# Designing a minibinder against a TIGR01244 family phosphatase

The target was a TIGR01244 family phosphatase from Alphaproteobacteria.

Target sequence: MNIRQITDTFAVAPQIGYKDMDRLARAGFTTIINNRPDGEEASQPTSAALAKAAKKAGLTYHHIPIRPGRATAEDKARFRDILENADGPVLAFCRSGMRAHSLYRSATRGPGLFSRLFAKLSGRKN

Starting binder sequence: EDILEKLILAAEIVAEEAEEEEIEELGEDMYEVIQDNPELFDRVVEAFAREYGIDSEDEIIDHEDEIYEWFMDNIIERLKEAMEQ

Modelled complex:
């Protein structure tokens, strides 16, 4: 299990398994966010199975499935709300951790230069 | 009109006055916007697919990390060239 620490209280990881939940709880995590849609790989555990394992380990579990390039404002708001209300460190995962990390940046940072420029250009082009 | 090309041009202008260590962050900031906007993401995916002969959206999930690395390699090269101009 390959955890990347982003801040003192937030980390990302590639796909985790139901057997990882006890280890995550012992490491001090309180909250798991699954950013991966069910069915991306044949061997992938379902969100329901992971939620059940998280509950048994005493972890709070959320599923915010994100397809690459398809995160919505609602997804970001949900993610931010979970971070703000978490009782301790949060681990978010997807296939590689990249979607989870990108969602974290987007949910916790204000609009940057390129976000503002895109809004202007797309409004003009639409 | 190609919004992605305009964003790349803007990034190159910013890079002209950037330090080398800022180039990677600039590319990451750009990719964040691409991932948040389907029309931009789809343009990047199309370019990747054309270069590597990938023909279906079903295969894109399998290449998520490769698309990111490919874009970052290309954009960092362009931004470094702009910085050195």
């Amino acid at each position: 299990m390959n955890i990347r620490q982003i801040t003192d209280t937030f980390a990302v990881a590639p796909q985790i398994g139901y057997k990882d939940m006890d280890r995550l709880a012992r490491a001090g995590f309180t909250t798991i966010i699954n950013n991966r849609p069910d069915g991306e790989e044949a061997s992938q555990p379902t969100s329901a199975a992971l939620a059940k394992a998280a509950k048994k380990a005493g972890l709070t579990y959320h599923h915010i499935p994100i397809r690459p390039g398809r995160a919505t404002a609602e997804d970001k708001a949900r993610f931010r709300d979970i971070l703000e209300n978490a009782d301790g460190p949060v681990l978010a995962f997807c296939r590689s951790g990249m979607r989870a990390h990108s969602l974290y940046r987007s949910a916790t940072r204000g609009p940057g230069l390129f976000s503002r420029l895109f809004a202007k250009l797309s409004g003009r082009k639409n | 009109e190609d919004i992605l090309e305009k964003l790349i041009l803007a990034a190159e202008i910013v890079a002209e006055e950037a330090e080398e260590e800022e180039i990677e962050e600039l590319g990451e900031d750009m990719y964040e916007v691409i991932q948040d906007n389907p029309e931009l993401f789809d343009r990047v995916v199309e370019a990747f697919a054309r270069e590597y002969g990938i023909d279906s959206e079903d295969e894109i999930i399998d290449h998520e990390d490769e698309i990111y690395e490919w874009f970052m390699d290309n954009i960092i090269e362009r931004l470094k060239e702009a910085m050195e101009q």

All the structures here were predicted, and every verdict on binding came from computing on their interfaces rather than from measurement.

## 1. P38L

We begin with P38L, which was predicted to impair binding. Proline, at the start of the binder's third helix, had rested against the target's R70. With leucine, the complex could not be modelled reliably, so there were no new contacts to read. Proline often suits the start of a helix, and its rigidity may have helped shape this corner.

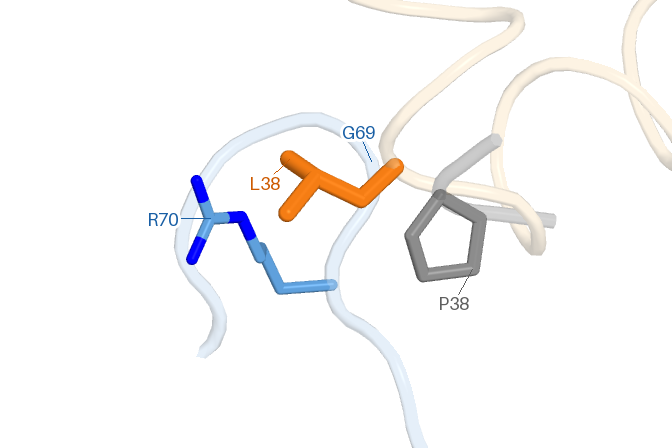
P38L on the binder near target G69 and R70, with the old side chain in gray, the new one in orange and target residues in blue. Dashes in these pictures mark polar contacts in a single prediction; a bond that most other predictions lack is treated as absent in the text.

## 2. E22Q/D36M

With E22Q/D36M, computed binding went up. Position 22, in the binder's second helix, had no lasting contact with the target before or after. Further along that helix, D36 had formed a salt bridge with target K76 and a hydrogen bond to S106. Methionine traded these for packing against A71, K76, L103 and S106.

Why might that help? A lysine has a greasy stem beneath its charged tip, and with alanine and leucine nearby, this patch could suit a flexible nonpolar side chain. The mutations came together, though, so neither could claim the credit alone. Both were carried forward in the best design so far.

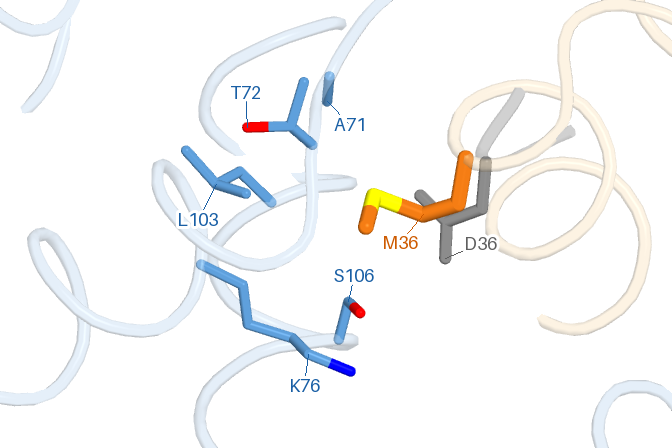
D36M on the binder, with target A71, T72, K76, L103 and S106.

## 3. E57K/D62E

The pair E57K/D62E was computed to be unfavorable. In the binder's fourth helix, E57 had grazed target R67, and D62 had made a hydrogen bond involving backbone with R95. Neither replacement held a contact. Elsewhere, binder E25 lost its salt bridge to R109, and M36 left K76 and S106. A lysine near an arginine might be repelled, but the two mutations could not be separated.

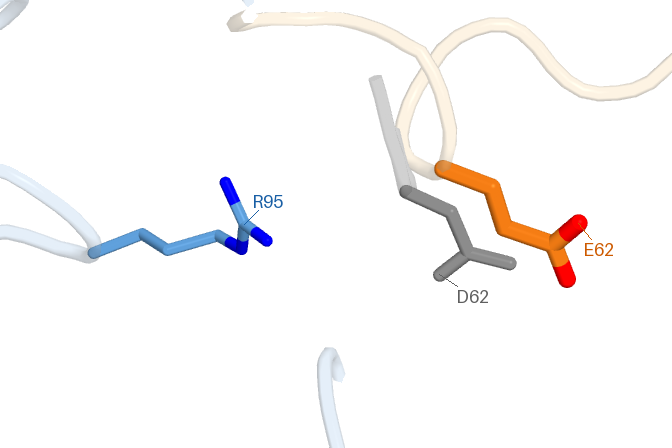
D62E on the binder, with target R95.

## 4. N37L

N37L made the design far less likely to bind, by the model. The asparagine sat in the loop between the binder's second and third helices, against target F118. You might expect leucine to suit an aromatic neighbor, yet no trustworthy placement of the binder emerged. Asparagine can adopt backbone angles that leucine tolerates poorly, so perhaps the turn itself needed it.

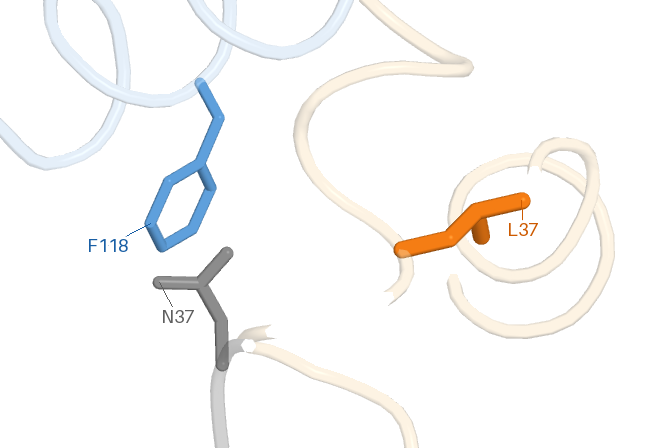
N37L near target F118, with the variant laid onto the earlier design's pose.

## 5. D65Q

D65Q left computed binding essentially unchanged. The aspartate, on the binder's fourth helix, had hydrogen-bonded to target S96, whereas the longer, neutral glutamine only brushed S96 and M98. That bond apparently counted for little, and D65 stayed.

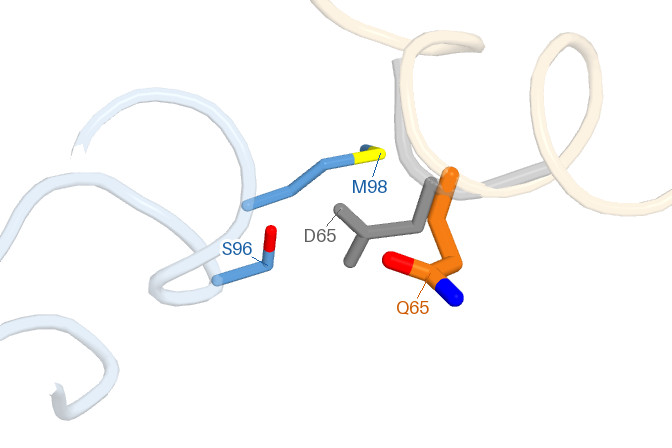
D65Q on the binder, with target S96 and M98.

## 6. E57W

Next came E57W, and computed binding went down. The binder's glutamate had been only just within reach of target R67, and tryptophan found no steady partner. Other packing disappeared too: binder I3 with L121, L7 with L117, and M36 with K76. Both variants that replaced E57 had fallen behind, so its negative charge may have been useful, although its faint contact explained little.

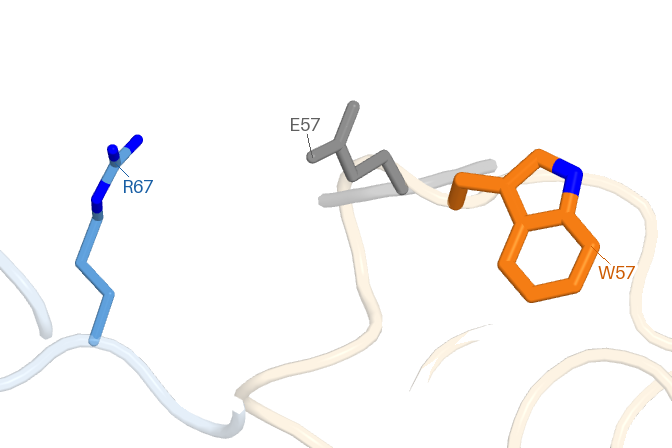
E57W on the binder, with target R67.

## 7. F41K/E64D

Together, F41K/E64D were predicted to impair binding severely. F41, in the binder's third helix, had lain against target P68 and G69. E64, in the fourth, had packed against M98 and R99 and formed a salt bridge with R99. The variant yielded no dependable complex. Swapping a flat ring for a charge and shortening an acid could each have been costly.

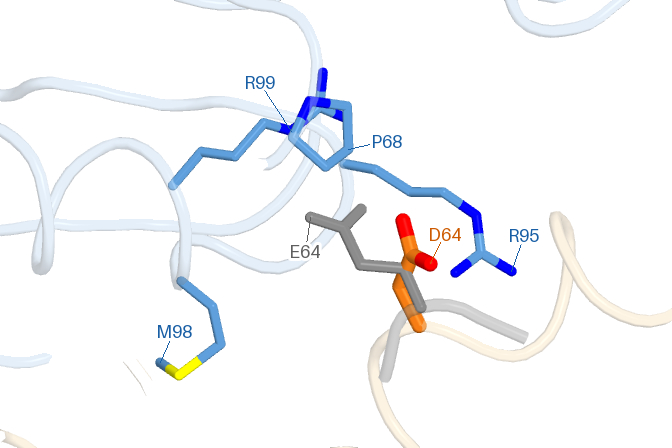
E64D on the binder, with target P68, R95, M98 and R99.

## 8. D65N

By the model, D65N was about as likely to bind as the best design so far. Asparagine, much like aspartate in shape, kept the hydrogen bond to target S96 and added packing against M98. The negative charge at this binder position seemed dispensable, but removing it brought no clear gain, and the mutation was not kept.

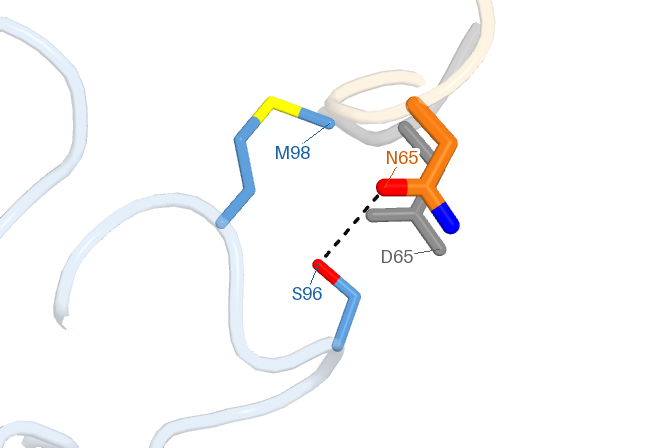
D65N on the binder, with target S96 and M98.

## 9. E39A

Computed binding fell with E39A. This glutamate, in the binder's third helix, had leaned on target F118, and alanine no longer reached the target. Glutamate has carbon atoms that can pack against a ring, so the loss may have been one of surface as much as charge.

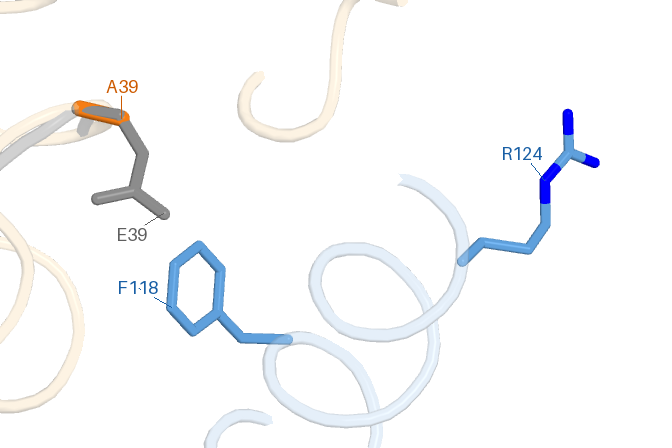
E39A on the binder, with target F118 and R124.

## 10. E64D

On its own, E64D was computed to be unfavorable. Binder E64 had met target M98 and paired with R99, while aspartate left the binder's placement uncertain. The charge was the same and the side chain one carbon shorter, which suggested that reach mattered. The setback was smaller than with F41K/E64D, hinting that F41K had added harm of its own.

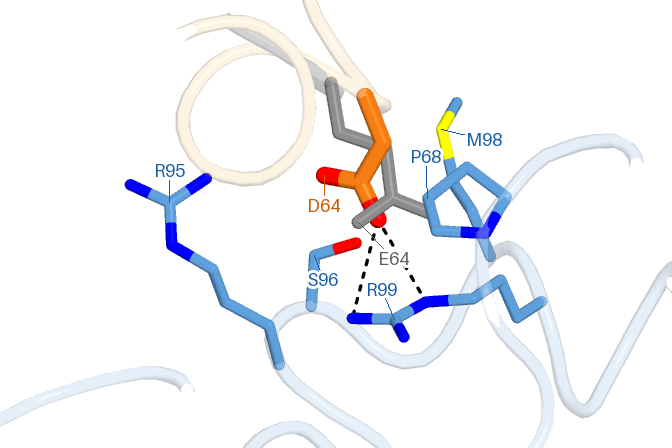
E64D on the binder, with target P68, R95, S96, M98 and R99.

## 11. L40P/I61M

The variant L40P/I61M was less likely to bind, by the model. Proline, in the binder's third helix, still touched target F118 as leucine had. Methionine, in the fourth, retained isoleucine's packing against target E40 and P68 but lost a backbone hydrogen bond with R95.

Binder Q35 and P38 gained contacts with G69, while E25 parted from R109, V33 from S115, and M36 from K76. Proline may have distorted its helix, but either mutation could have driven this shift.

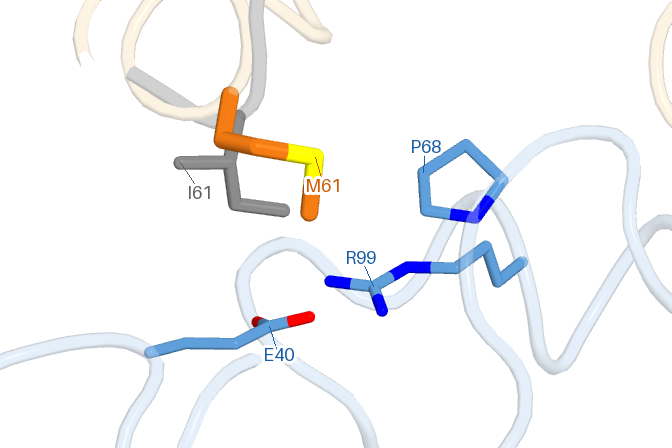
I61M on the binder, with target E40, P68 and R99.

## 12. D29E

D29E was predicted to improve binding greatly. In the binder's second helix, aspartate had formed salt bridges with target R105 and R109 and touched F114. Glutamate gave up R105, kept the R109 bridge and the F114 contact, and now also packed against R109.

The binder's first helix resettled as well. I3 moved from target L121 and S122 to R124, and L7 left L117, while K6 gained packing with S122 and a hydrogen bond to the backbone of L121. The extra carbon may have allowed a better overall fit, though the contacts did not fully explain so large a gain. This became the best design so far.

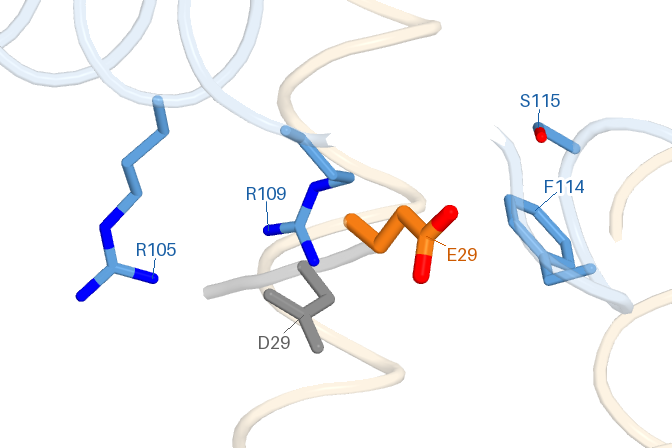
D29E on the binder, with target R105, R109, F114 and S115.

## 13. K6R/M36V

Computed binding dropped sharply with K6R/M36V. Arginine, in the binder's first helix, still lay against target L121 and S122 but lacked lysine's hydrogen bond to the L121 backbone. M36 had by now settled against A71, T72 and K76, whereas valine only skimmed A71 and S106.

Binder E32 and Q35 picked up packing with S102, Q35 rearranged its hydrogen bonds around G69 and R70, and I3 lost R124. Valine was plausibly too short for its site, but K6R may have shared the blame.

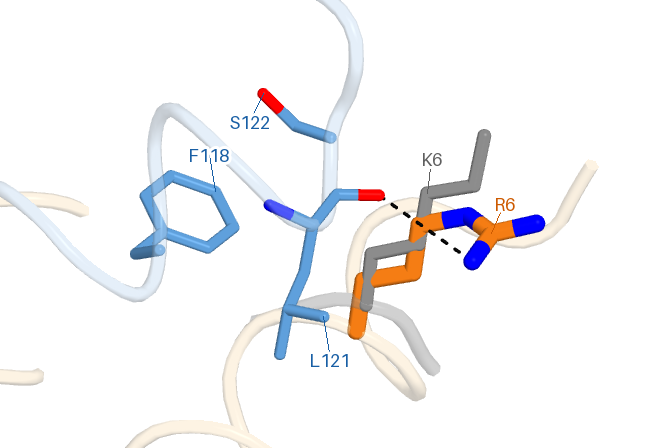
K6R on the binder, with target F118, L121 and S122.

## 14. M36F

M36F was predicted to impair binding. Phenylalanine kept the binder methionine's contacts with target A71, T72 and K76, and reached L103 and S106 as well. Notice that touching more of the target did not help. A rigid ring may have fitted less comfortably than a chain that could bend.

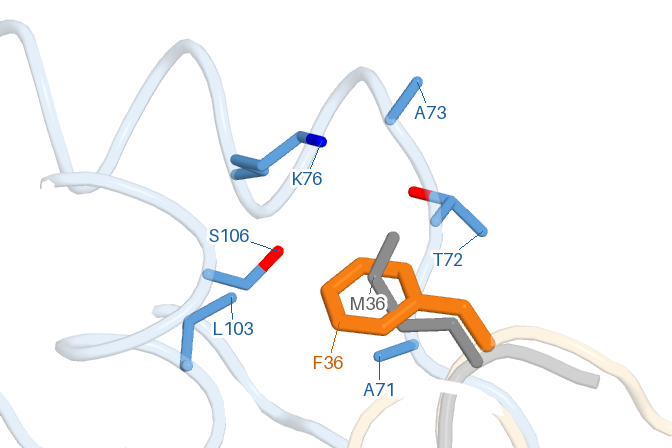
M36F on the binder, with target A71, T72, A73, K76, L103 and S106.

## 15. F41Y

F41Y was computed to be roughly neutral. Tyrosine covered target P68 and G69 just as the binder's phenylalanine had, and its hydroxyl found no new partner. The shared ring seemed to be what counted, and F41 remained.

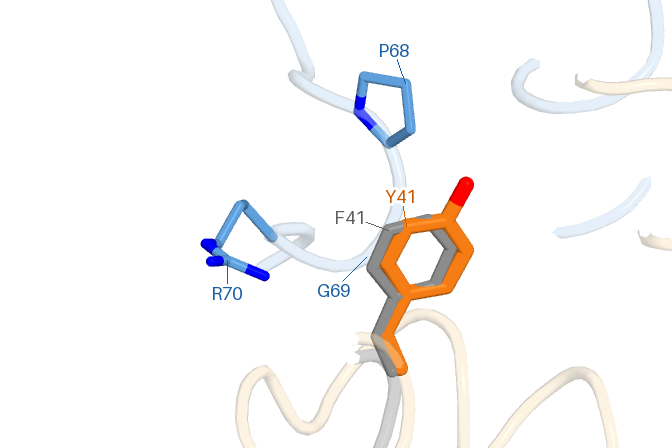
F41Y on the binder, with target P68, G69 and R70.

## 16. D65R

With D65R, computed binding hardly moved. Arginine exchanged the hydrogen bond to target S96 for packing against M98. Binder D62 gained a salt bridge with R95, E64 shifted from M98 to P68, and K6 lost its bond to the L121 backbone. Even a charge reversal was tolerated at position 65, but the mutation was not adopted.

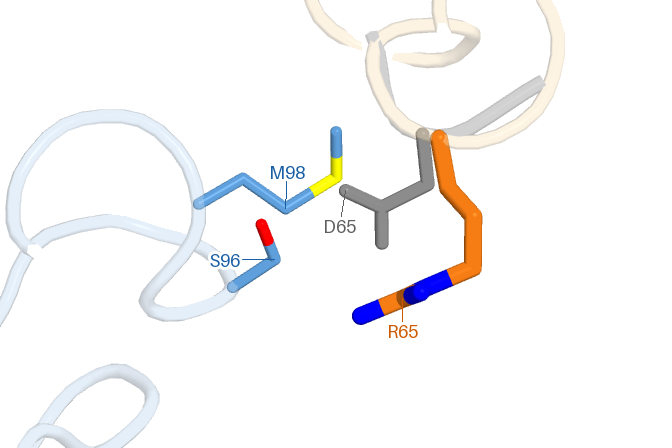
D65R on the binder, with target S96 and M98.

## 17. I13V/E25K

The combination I13V/E25K was computed to be strongly unfavorable. I13, in the binder's first helix, had touched target L117, and E25, in the second, had formed salt bridges with R105 and R109. Afterward, the model could not place the binder with confidence. A lysine facing arginines was a natural suspect, although the smaller valine was never tested separately.

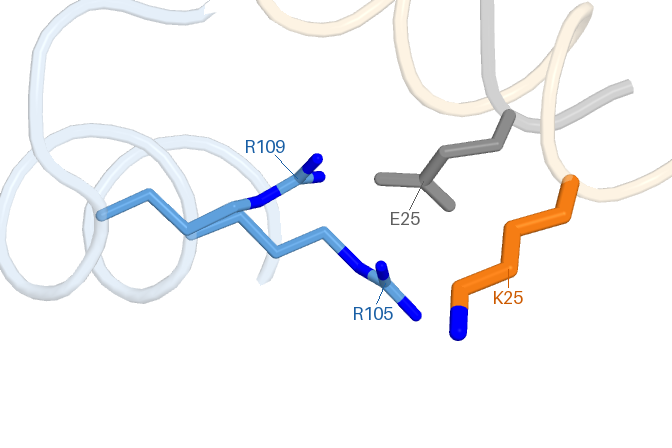
E25K on the binder, with target R105 and R109.

## 18. E32D

E32D was predicted to improve binding. Glutamate, in the binder's second helix, had packed against target R105 and formed a salt bridge with R109. Aspartate preserved those contacts, added a salt bridge to R105, and both packed against and hydrogen-bonded to S102. Binder E25 meanwhile lost its bridges to R105 and R109. The shorter acid apparently sat better among these polar groups, and it was kept.

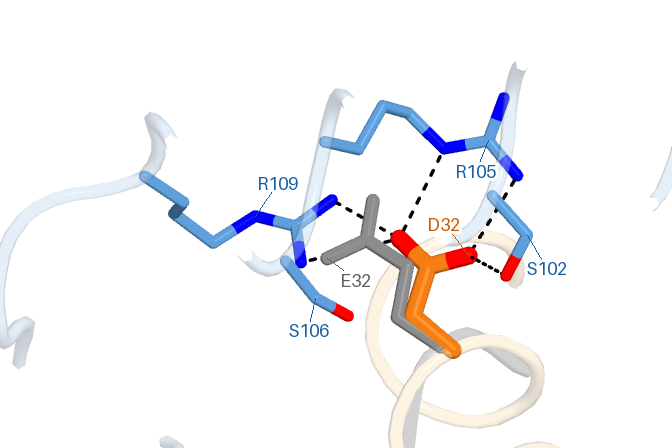
E32D on the binder, with target S102, R105, S106 and R109.

## What the predictions favored

The best design overall carried E22Q/D29E/E32D/M36 in place of the original E22, D29, E32 and D36. Its interface was modelled with confidence, and it was far more likely to bind than the starting design, by the model.

Final binder sequence: EDILEKLILAAEIVAEEAEEEQIEELGEEMYDVIQMNPELFDRVVEAFAREYGIDSEDEIIDHEDEIYEWFMDNIIERLKEAMEQ

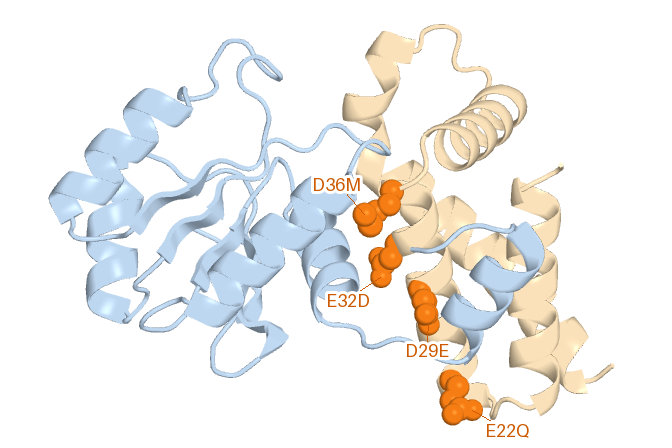
The whole final complex, with the target in pale blue, the binder in pale orange and side chains that differ from the start as orange spheres.

The predictions favored a nonpolar face against the target's helix bearing L113, F114, L117, F118 and L121. Binder I3, L7, L9, A10, A11, I13, V14, L26, M30 and V33 supplied it, though none was varied alone.

Around the target's arginines, they favored acids of the right length. That meant aspartate at binder position 32 for S102, R105 and R109, and glutamate at 64 for R99. Glutamate also suited position 29, where it ended up packing against R109 and F114 without its salt bridge. Elsewhere, the preference was for flexible methionine at 36 beside target K76, an aromatic ring at 41 over P68 and G69, and the original N37 and P38 at the turn. Position 65 accepted every replacement tried.

The model argued against leucine in that turn, phenylalanine at 36, alanine at 39, tryptophan at 57 and aspartate at 64. Lysine at 25, 41 or 57, valine at 36 and proline at 40 also looked best avoided, with less certainty because each appeared only alongside another mutation.